# Substitutions in a minibinder against holo-[acyl-carrier-protein] synthase

The target was holo-[acyl-carrier-protein] synthase.

Target sequence: MIHGVGIDIVDVKRIEQATGRWGERFLKKVFTDAEISYCYTRFAPYNSLAVRFAGKEAFVKAFQTGEAISLRDIEILVDGKTGKPAVILHGATKQAFKSNIKKGIIHVSLSHDGGSAIASVIIEDNQ

Starting binder sequence: MSRAERRRQLAELVALARRVQANPGIPRAERRRLHRYILDRFDRVFNAGPMDDAASKAGEVIIRFVIYDKGGQ

Predicted complex (target, then binder):
Amino acid sequence: MIHGVGIDIVDVKRIEQATGRWGERFLKKVFTDAEISYCYTRFAPYNSLAVRFAGKEAFVKAFQTGEAISLRDIEILVDGKTGKPAVILHGATKQAFKSNIKKGIIHVSLSHDGGSAIASVIIEDNQ
Amino acid sequence: MSRAERRRQLAELVALARRVQANPGIPRAERRRLHRYILDRFDRVFNAGPMDDAASKAGEVIIRFVIYDKGGQ
């Protein structure tokens, strides 16, 4: 069963501007240390940051909790085995997910082109 | 500035950003002026003290405002 679907689009330049404006105060508020480290290994780090920002917001939309969720709780990293992005939940968001969804599977897809970053999230509940 | 004054200014800026976000009818020129005002004030107030609870909460709102509000063009 599909619990929810979320999609989000972000202007990469706005992520770059927020990073330039607030530095680590912005980055550490939104991204895990692992996400920051990974993205800054890329030739175009702001594309990588922007797709993850969109992915986190898409997850929030798909989850449909109505409560404030820390975006840092929603970690999106490349799975070393599949080479594909995967969502890892932490903190209060992880606990809320477990409480609302018995056998949850989170699917994420990330893309960027022409200065835009887009992400989609599908949450399954296979109870 | 004092912690109490900083908290008050952060709350004021959050309220203004939310009003702008909730009102698609604001004329484009006015939306640009409000966007610029909110960002410039937030920069000063946000950086004037530590990442305490008030700054963290205000940051959630203002970061999304900057990322998604059209008046930032």

Every structure and every effect on binding described here was computed rather than measured.

## 1. I67Y

Ile67, on the binder's third helix, sat among the target's Val10, Arg14, Ile15 and Phe53, and I67Y replaced it with tyrosine. Predicted binding was greatly reduced, so the starting design remained the template. The mutant could not be placed reliably on the target. A bulky ring with a polar tip was probably a poor fit for this largely hydrophobic pocket.

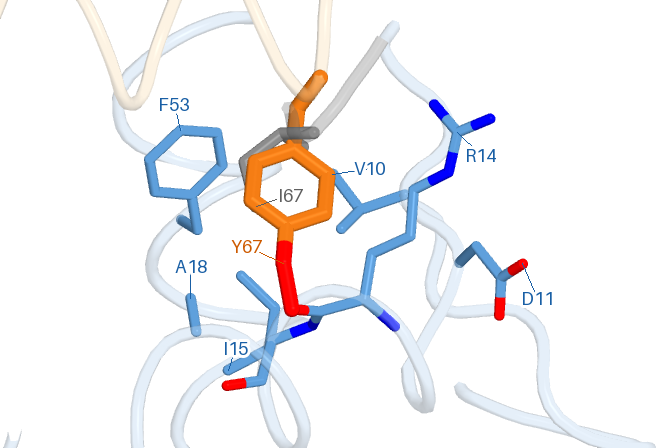
I67Y, with the old side chain in gray, the new one in orange, and target residues Val10, Asp11, Arg14, Ile15, Ala18 and Phe53 in blue. Throughout, dashed lines are the polar contacts of just the one model drawn; the discussion ignores those that don't recur across predictions.

## 2. R64G

R64G removed a side chain on binder helix 3 that formed a salt bridge with target Glu57. The mutant was inferior by the score and was dropped. Its binding mode was uncertain. The missing charge pair was one possible cause, but glycine also tends to destabilize helices, and this mutant alone could not separate the two.

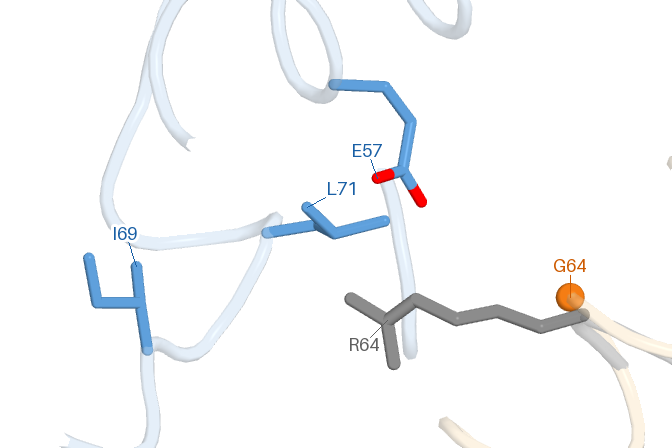
R64G beside target Glu57, Ile69 and Leu71.

## 3. D69Y

In the loop after helix 3, binder Asp69 made a backbone hydrogen bond to target Arg14. Substituting tyrosine left predicted binding essentially unchanged, and the template kept its aspartate. Tyr69 made the same bond, which presumably depended little on the side chain.

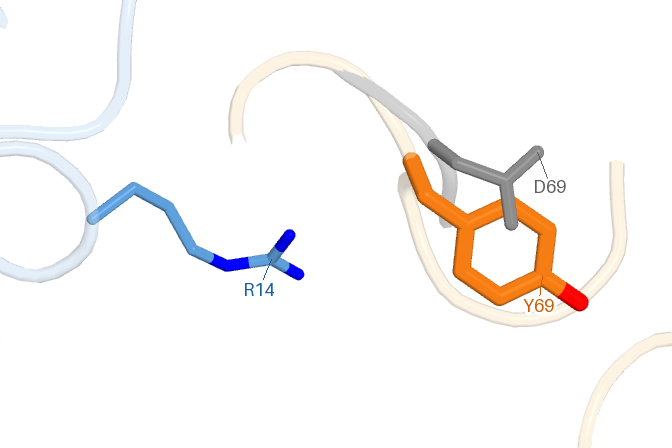
D69Y with target Arg14.

## 4. F42R

Phe42, on binder helix 2, rested against target Trp22, and F42R exchanged its ring for a charged chain. The predicted effect was strongly negative, and the substitution was discarded. No dependable model of the complex emerged. Arginine was likely a poor replacement for a nonpolar contact, especially on a target helix that already carried Arg21 and Arg25.

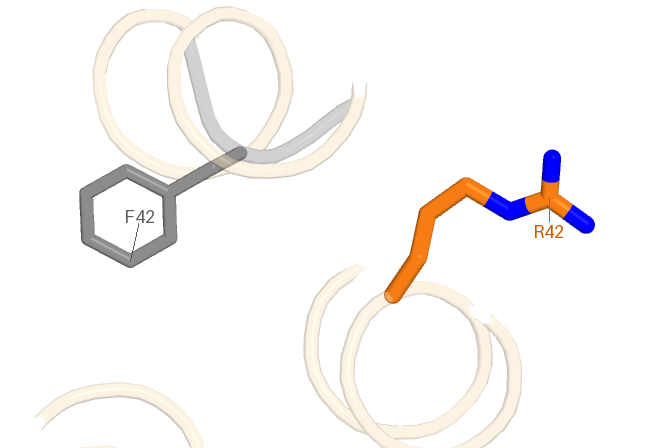
F42R, with the template overlaid on the mutant's pose and no target residue near enough to draw.

## 5. E60W

E60W put tryptophan on binder helix 3, where Glu60 lay along target Lys29 and paired with its charge. This mutant was a far poorer predicted binder and was set aside. Its position on the target was unresolved, so the cause could only be guessed: the large indole may have been hard to accommodate, with nothing to make up for the salt bridge.

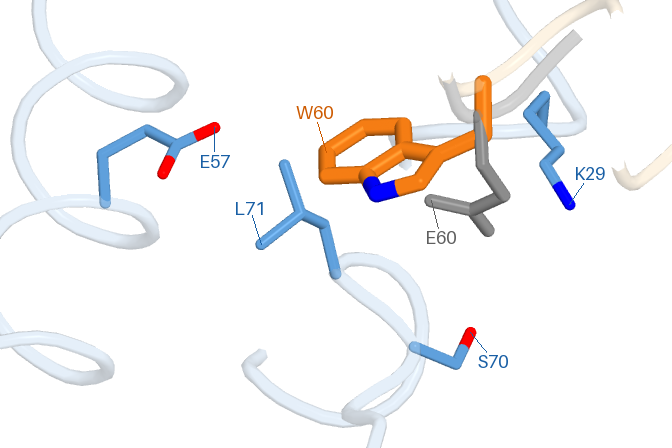
E60W near target Lys29, Glu57, Ser70 and Leu71.

## 6. V14A

Binder Val14, on helix 1, had no persistent contact with the target, and V14A trimmed it to alanine. Predicted binding improved, and the mutant became the template.

Ala14 made no lasting contact either, but the interface shifted around target Lys29. That lysine gained a contact with binder Phe46 and a backbone hydrogen bond with binder Ser56. Binder Glu60 gave up its salt bridge and bonded to the backbone of target Leu71. Alanine favors helices more than valine does and may have let the binder settle differently, though any such effect was indirect.

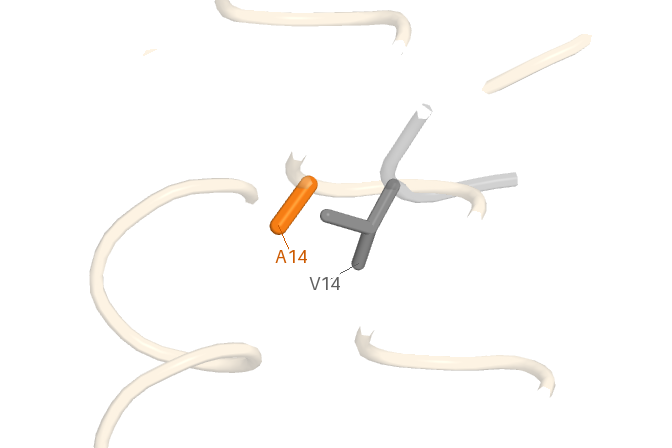
V14A, with no target residue close enough to show.

## 7. S56Y

Ser56, on binder helix 3, was hydrogen-bonded to target Lys29, including through the backbone. With tyrosine in its place, the design was far inferior by the score, and serine was retained.

Tyr56 touched target Lys29 and Ser70 and bonded to the latter, but the hydrogen bonds to the lysine were gone. Binder Phe46 also lost contact with target Trp22 and Lys29. The ring seemed to disturb a site suited to a small polar residue, and gains elsewhere, including the return of binder Glu60's salt bridge, did not compensate.

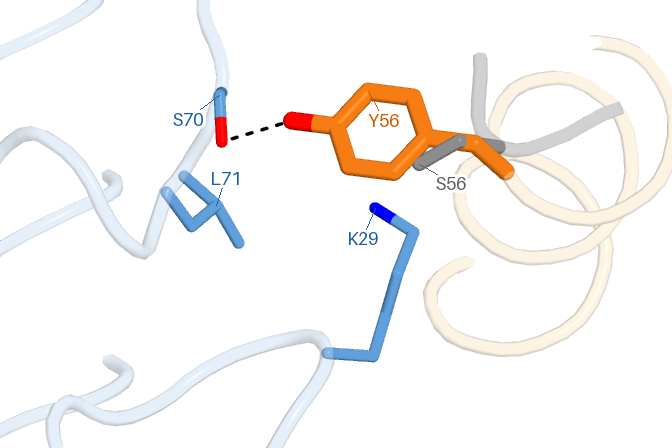
S56Y with target Lys29, Ser70 and Leu71.

## 8. G49Q

G49Q added a side chain in the loop between binder helices 2 and 3, where Gly49 made a backbone hydrogen bond to target Arg25. Predicted binding fell sharply, and the template stayed as it was. The mutant had no well-defined docking position. Glycine allows backbone angles that other residues resist, and the loop may have needed them.

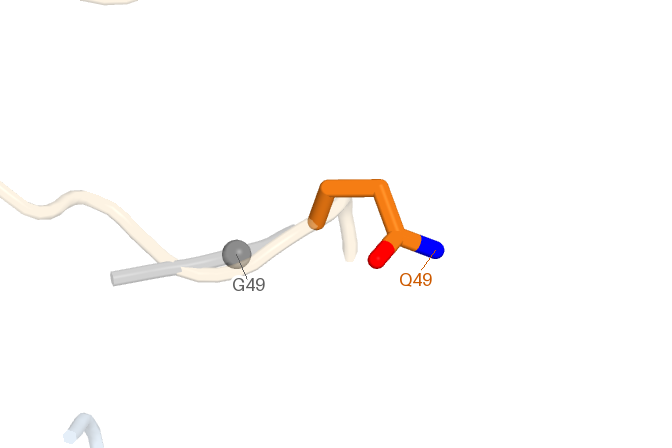
G49Q, with the template superimposed on the mutant's pose and no target residue within drawing range.

## 9. L39V

Leu39, on binder helix 2, leaned on target Arg21 and Trp22. Shortening it to valine had a neutral predicted effect, and leucine stayed. Val39 reached only the arginine. Binder Asp43 lost its salt bridge to target Arg21 while binder Glu60 regained one to target Lys29, so small losses and gains may have cancelled.

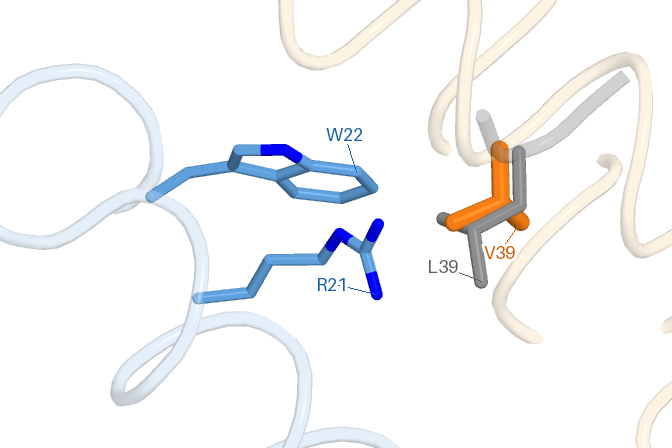
L39V next to target Arg21 and Trp22.

## 10. F46I

On binder helix 2, Phe46 contacted target Trp22, Arg25 and Lys29 and made a backbone hydrogen bond to that arginine. F46I gave a much poorer predicted binder and was not carried forward. The modelled complex was too uncertain to read contacts from. Hydrophobicity alone was apparently insufficient, perhaps because isoleucine lacked the reach and flat face of the ring.

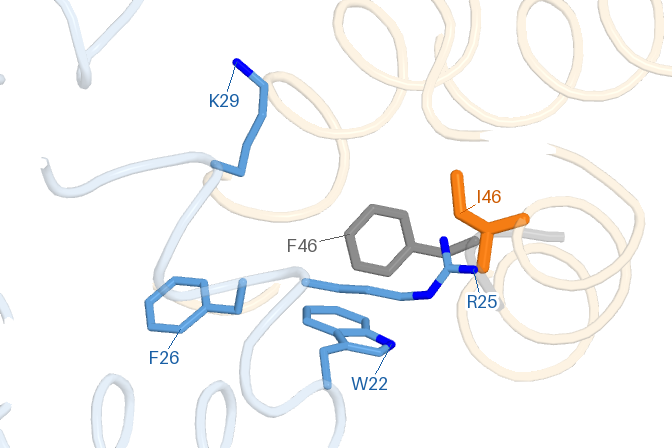
F46I among target Trp22, Arg25, Phe26 and Lys29.

## 11. V66M

Val66, on binder helix 3, touched target Trp22 and made a backbone hydrogen bond to target Arg14. V66M introduced a longer, unbranched side chain. The predicted effect was positive, and the substitution joined V14A in the template.

Met66 kept both interactions and extended to target Gln17, Ala18 and Arg21. Binder Ile62 now met target Trp22, and binder Glu60 left target Leu71 to restore its salt bridge with target Lys29. The flexible methionine probably covered a stretch of target helix that valine was too short to reach.

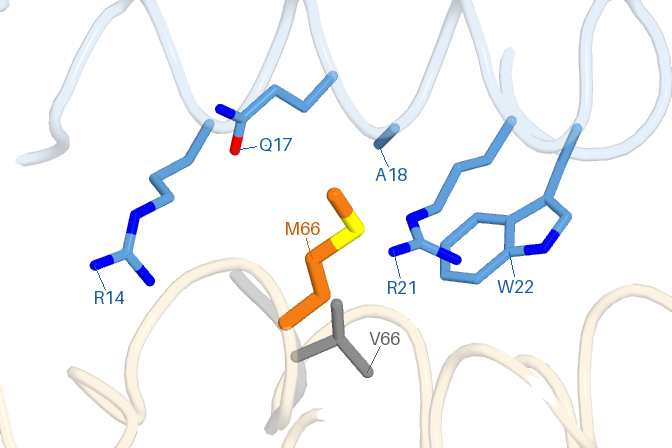
V66M with target Arg14, Gln17, Ala18, Arg21 and Trp22.

## 12. G59F

Gly59, within binder helix 3, made no consistent contact with the target, and G59F gave it an aromatic side chain. Predicted binding was greatly improved. This mutant, which also carried V14A and V66M, became the template.

Phe59 nestled among target Trp22, Arg25, Phe26 and Lys29. It likely filled a space that glycine had left empty, lined by aromatic rings and the aliphatic stems of basic residues, and replacing glycine may also have steadied the helix. Binder Phe46 gave up its contact with target Trp22 and its backbone bond to target Arg25. Meanwhile, binder Asn47 gained a hydrogen bond to that arginine, and binder Ile67 gained a backbone bond to target Arg14.

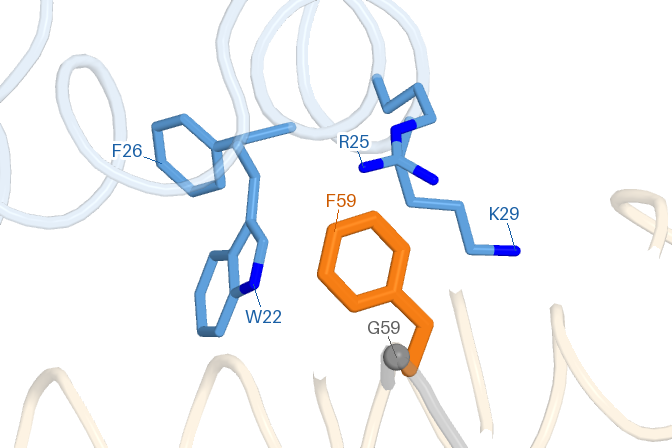
G59F with target Trp22, Arg25, Phe26 and Lys29.

## 13. F46Q

Binder Phe46 now lay against target Arg25 alone, and F46Q replaced it with a polar amide. The mutant was markedly inferior by the score, so phenylalanine stayed. Gln46 made a backbone hydrogen bond to the arginine but lost the packing, and binder Ile67 lost its backbone bond to target Arg14. Together with F46I, this suggested that the ring itself mattered, even when it touched less of the target.

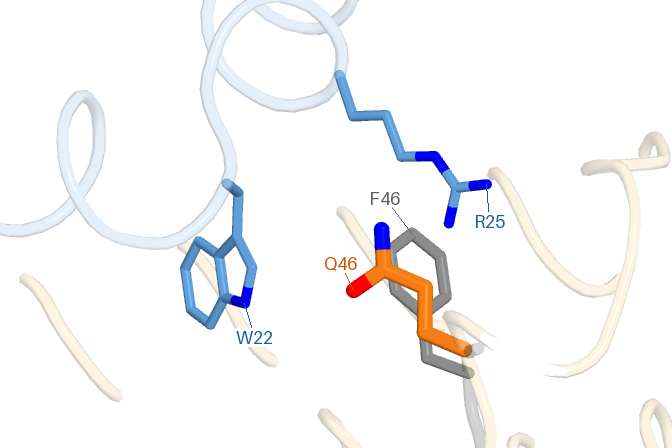
F46Q beside target Trp22 and Arg25.

## 14. R64V

Binder Arg64 lay against target Glu57 and still formed a salt bridge with it. R64V substituted a short, uncharged side chain. Predicted binding was about the same, and the template kept arginine. Val64 only grazed the glutamate, so the salt bridge looked dispensable. The earlier cost of R64G more likely came from placing glycine in a helix, although the two mutants had different templates.

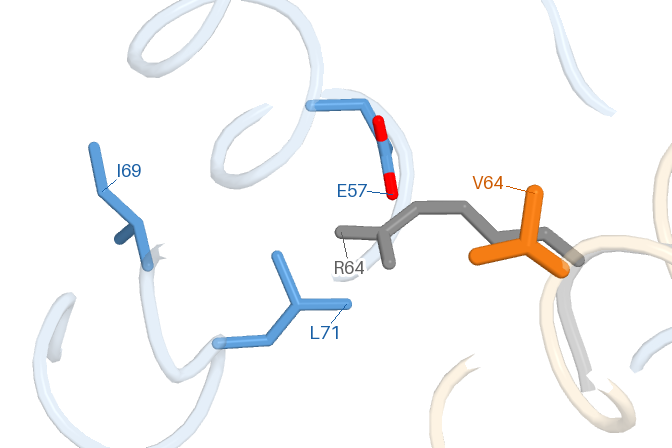
R64V near target Glu57, Ile69 and Leu71.

## 15. K70R

Lys70, in the binder's C-terminal loop, made only glancing contact with target Arg14. K70R, which preserved the charge, was neither superior nor inferior by the score and was not adopted. Arg70 brushed the same residue just as lightly, consistent with a peripheral position that contributed little.

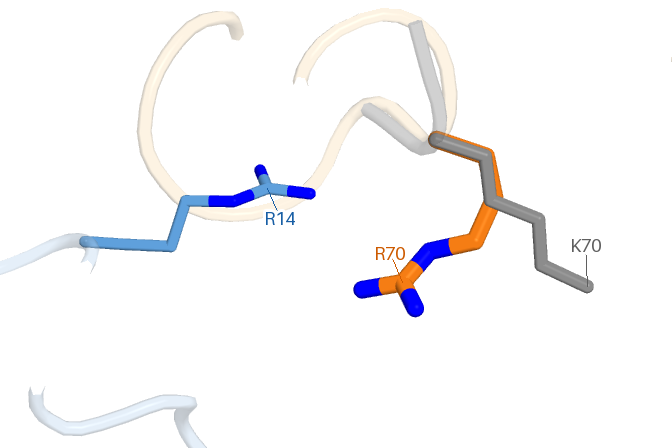
K70R with target Arg14.

## 16. E60Y

E60Y placed tyrosine where binder Glu60 ran alongside target Lys29 and formed a salt bridge with it. The predicted effect was neutral, and glutamate remained in the template.

Tyr60 contacted target Lys29, Ser70 and Leu71, with hydrogen bonds to the serine and to the backbones of the other two. These plausibly repaid the lost salt bridge. The contrast with E60W could have reflected tyrosine's smaller ring and its hydroxyl, or the intervening changes to the template.

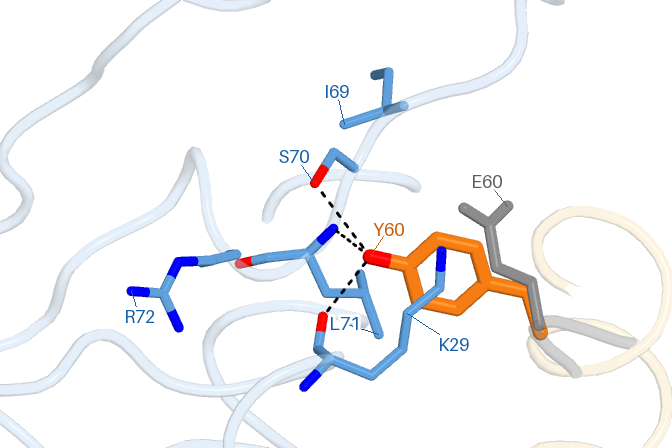
E60Y among target Lys29, Ile69, Ser70, Leu71 and Arg72.

## 17. I62K

Ile62, on binder helix 3, was among the nonpolar residues around target Trp22. Changing it to lysine produced a far poorer predicted binder, which was discarded. Lys62 still touched the tryptophan, but binder Phe42 no longer did, and binder Leu39 came away from target Arg21. A positive charge probably disrupted the hydrophobic cluster facing this basic part of the target.

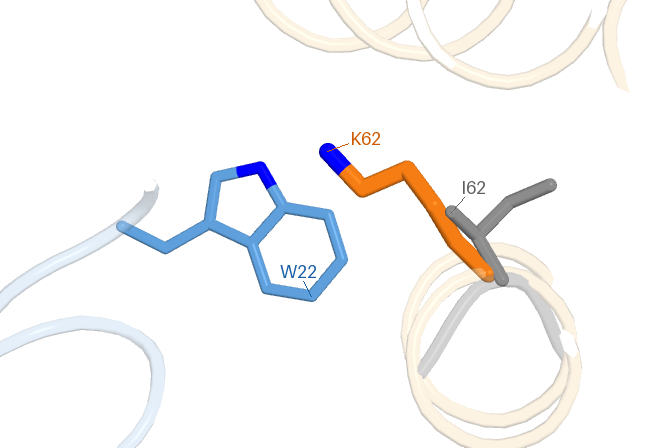
I62K beside target Trp22.

## 18. I67R

Binder Ile67 still occupied the pocket formed by target Val10, Arg14, Ile15 and Phe53, with a backbone hydrogen bond to the arginine. I67R made this side chain long and charged. Predicted binding was severely reduced, and isoleucine was retained.

Arg67 formed salt bridges with target Asp8 and Glu57 and bonded to the backbone of target Ile9, but of the original pocket it touched only Phe53. Binder Met66 also lost its backbone bond to target Arg14. The new polar contacts apparently could not replace a snug aliphatic fit, a reading that also suited I67Y.

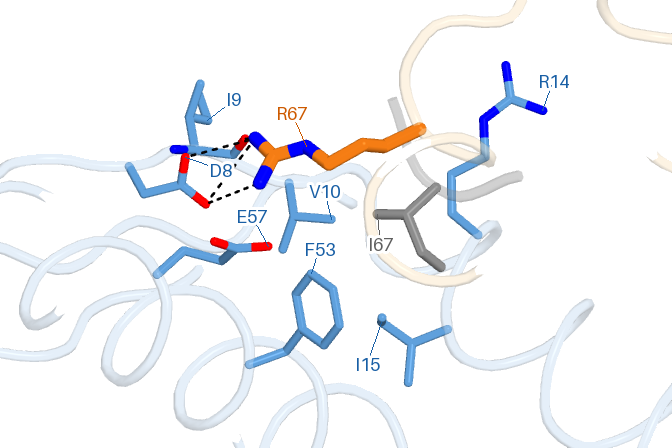
I67R with target Asp8, Ile9, Val10, Arg14, Ile15, Phe53 and Glu57.

## 19. F42Y

F42Y added a hydroxyl to binder Phe42, whose ring lay against target Trp22. The predicted effect was negative, and the template was left unchanged. Tyr42 scarcely reached the tryptophan. As with the more damaging F42R, added polarity seemed unwelcome in this cluster.

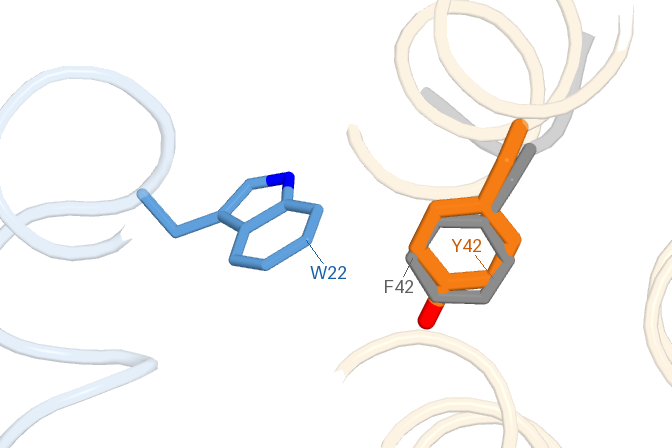
F42Y next to target Trp22.

## The final design and what the target favored

The best design was mutant 12, carrying V14A, G59F and V66M. It was a far better predicted binder than the starting design, and its interface was modelled with confidence.

Final binder sequence: MSRAERRRQLAELAALARRVQANPGIPRAERRRLHRYILDRFDRVFNAGPMDDAASKAFEVIIRFMIYDKGGQ

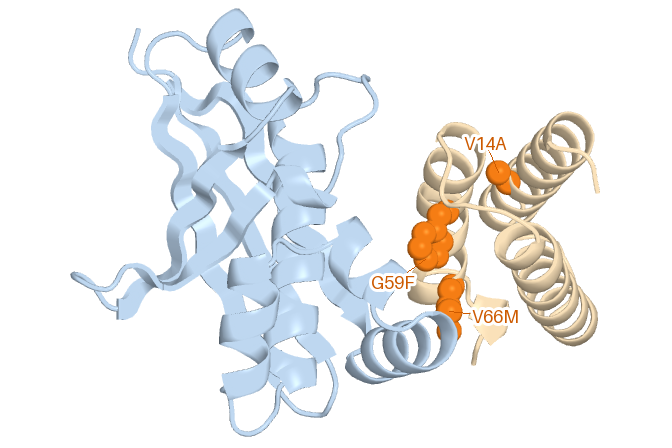
The whole final complex, with the target in pale blue, the binder in pale orange, and the side chains from V14A, G59F and V66M as orange spheres.

Above all, the predictions favored close nonpolar packing around target Trp22 and its neighbors. On the binder, this meant phenylalanines at 42, 46 and 59, isoleucine at 62 and methionine at 66, with a compact aliphatic residue at 67 for the pocket by target Val10, Ile15 and Phe53. Alanine was preferred to valine at binder position 14, apparently indirectly.

Around that core, the predictions favored keeping the binder's small Ser56 and its loop residue Gly49. Binder Asp40 and Asp43 paired with target Arg21, and binder Ile63 and Tyr68 both met target Phe53, but these residues were never varied. Binder positions 39, 60, 64, 69 and 70 each accepted a substitution without gain.

The changes to avoid, by these predictions, were polar or charged residues at binder positions 42, 46, 62 and 67, loss of the ring at 46, glutamine at 49, tyrosine at 56, tryptophan at 60 and glycine at 64. Added bulk helped where it appeared to fill unused space, whereas new salt bridges did not make up for lost hydrophobic packing.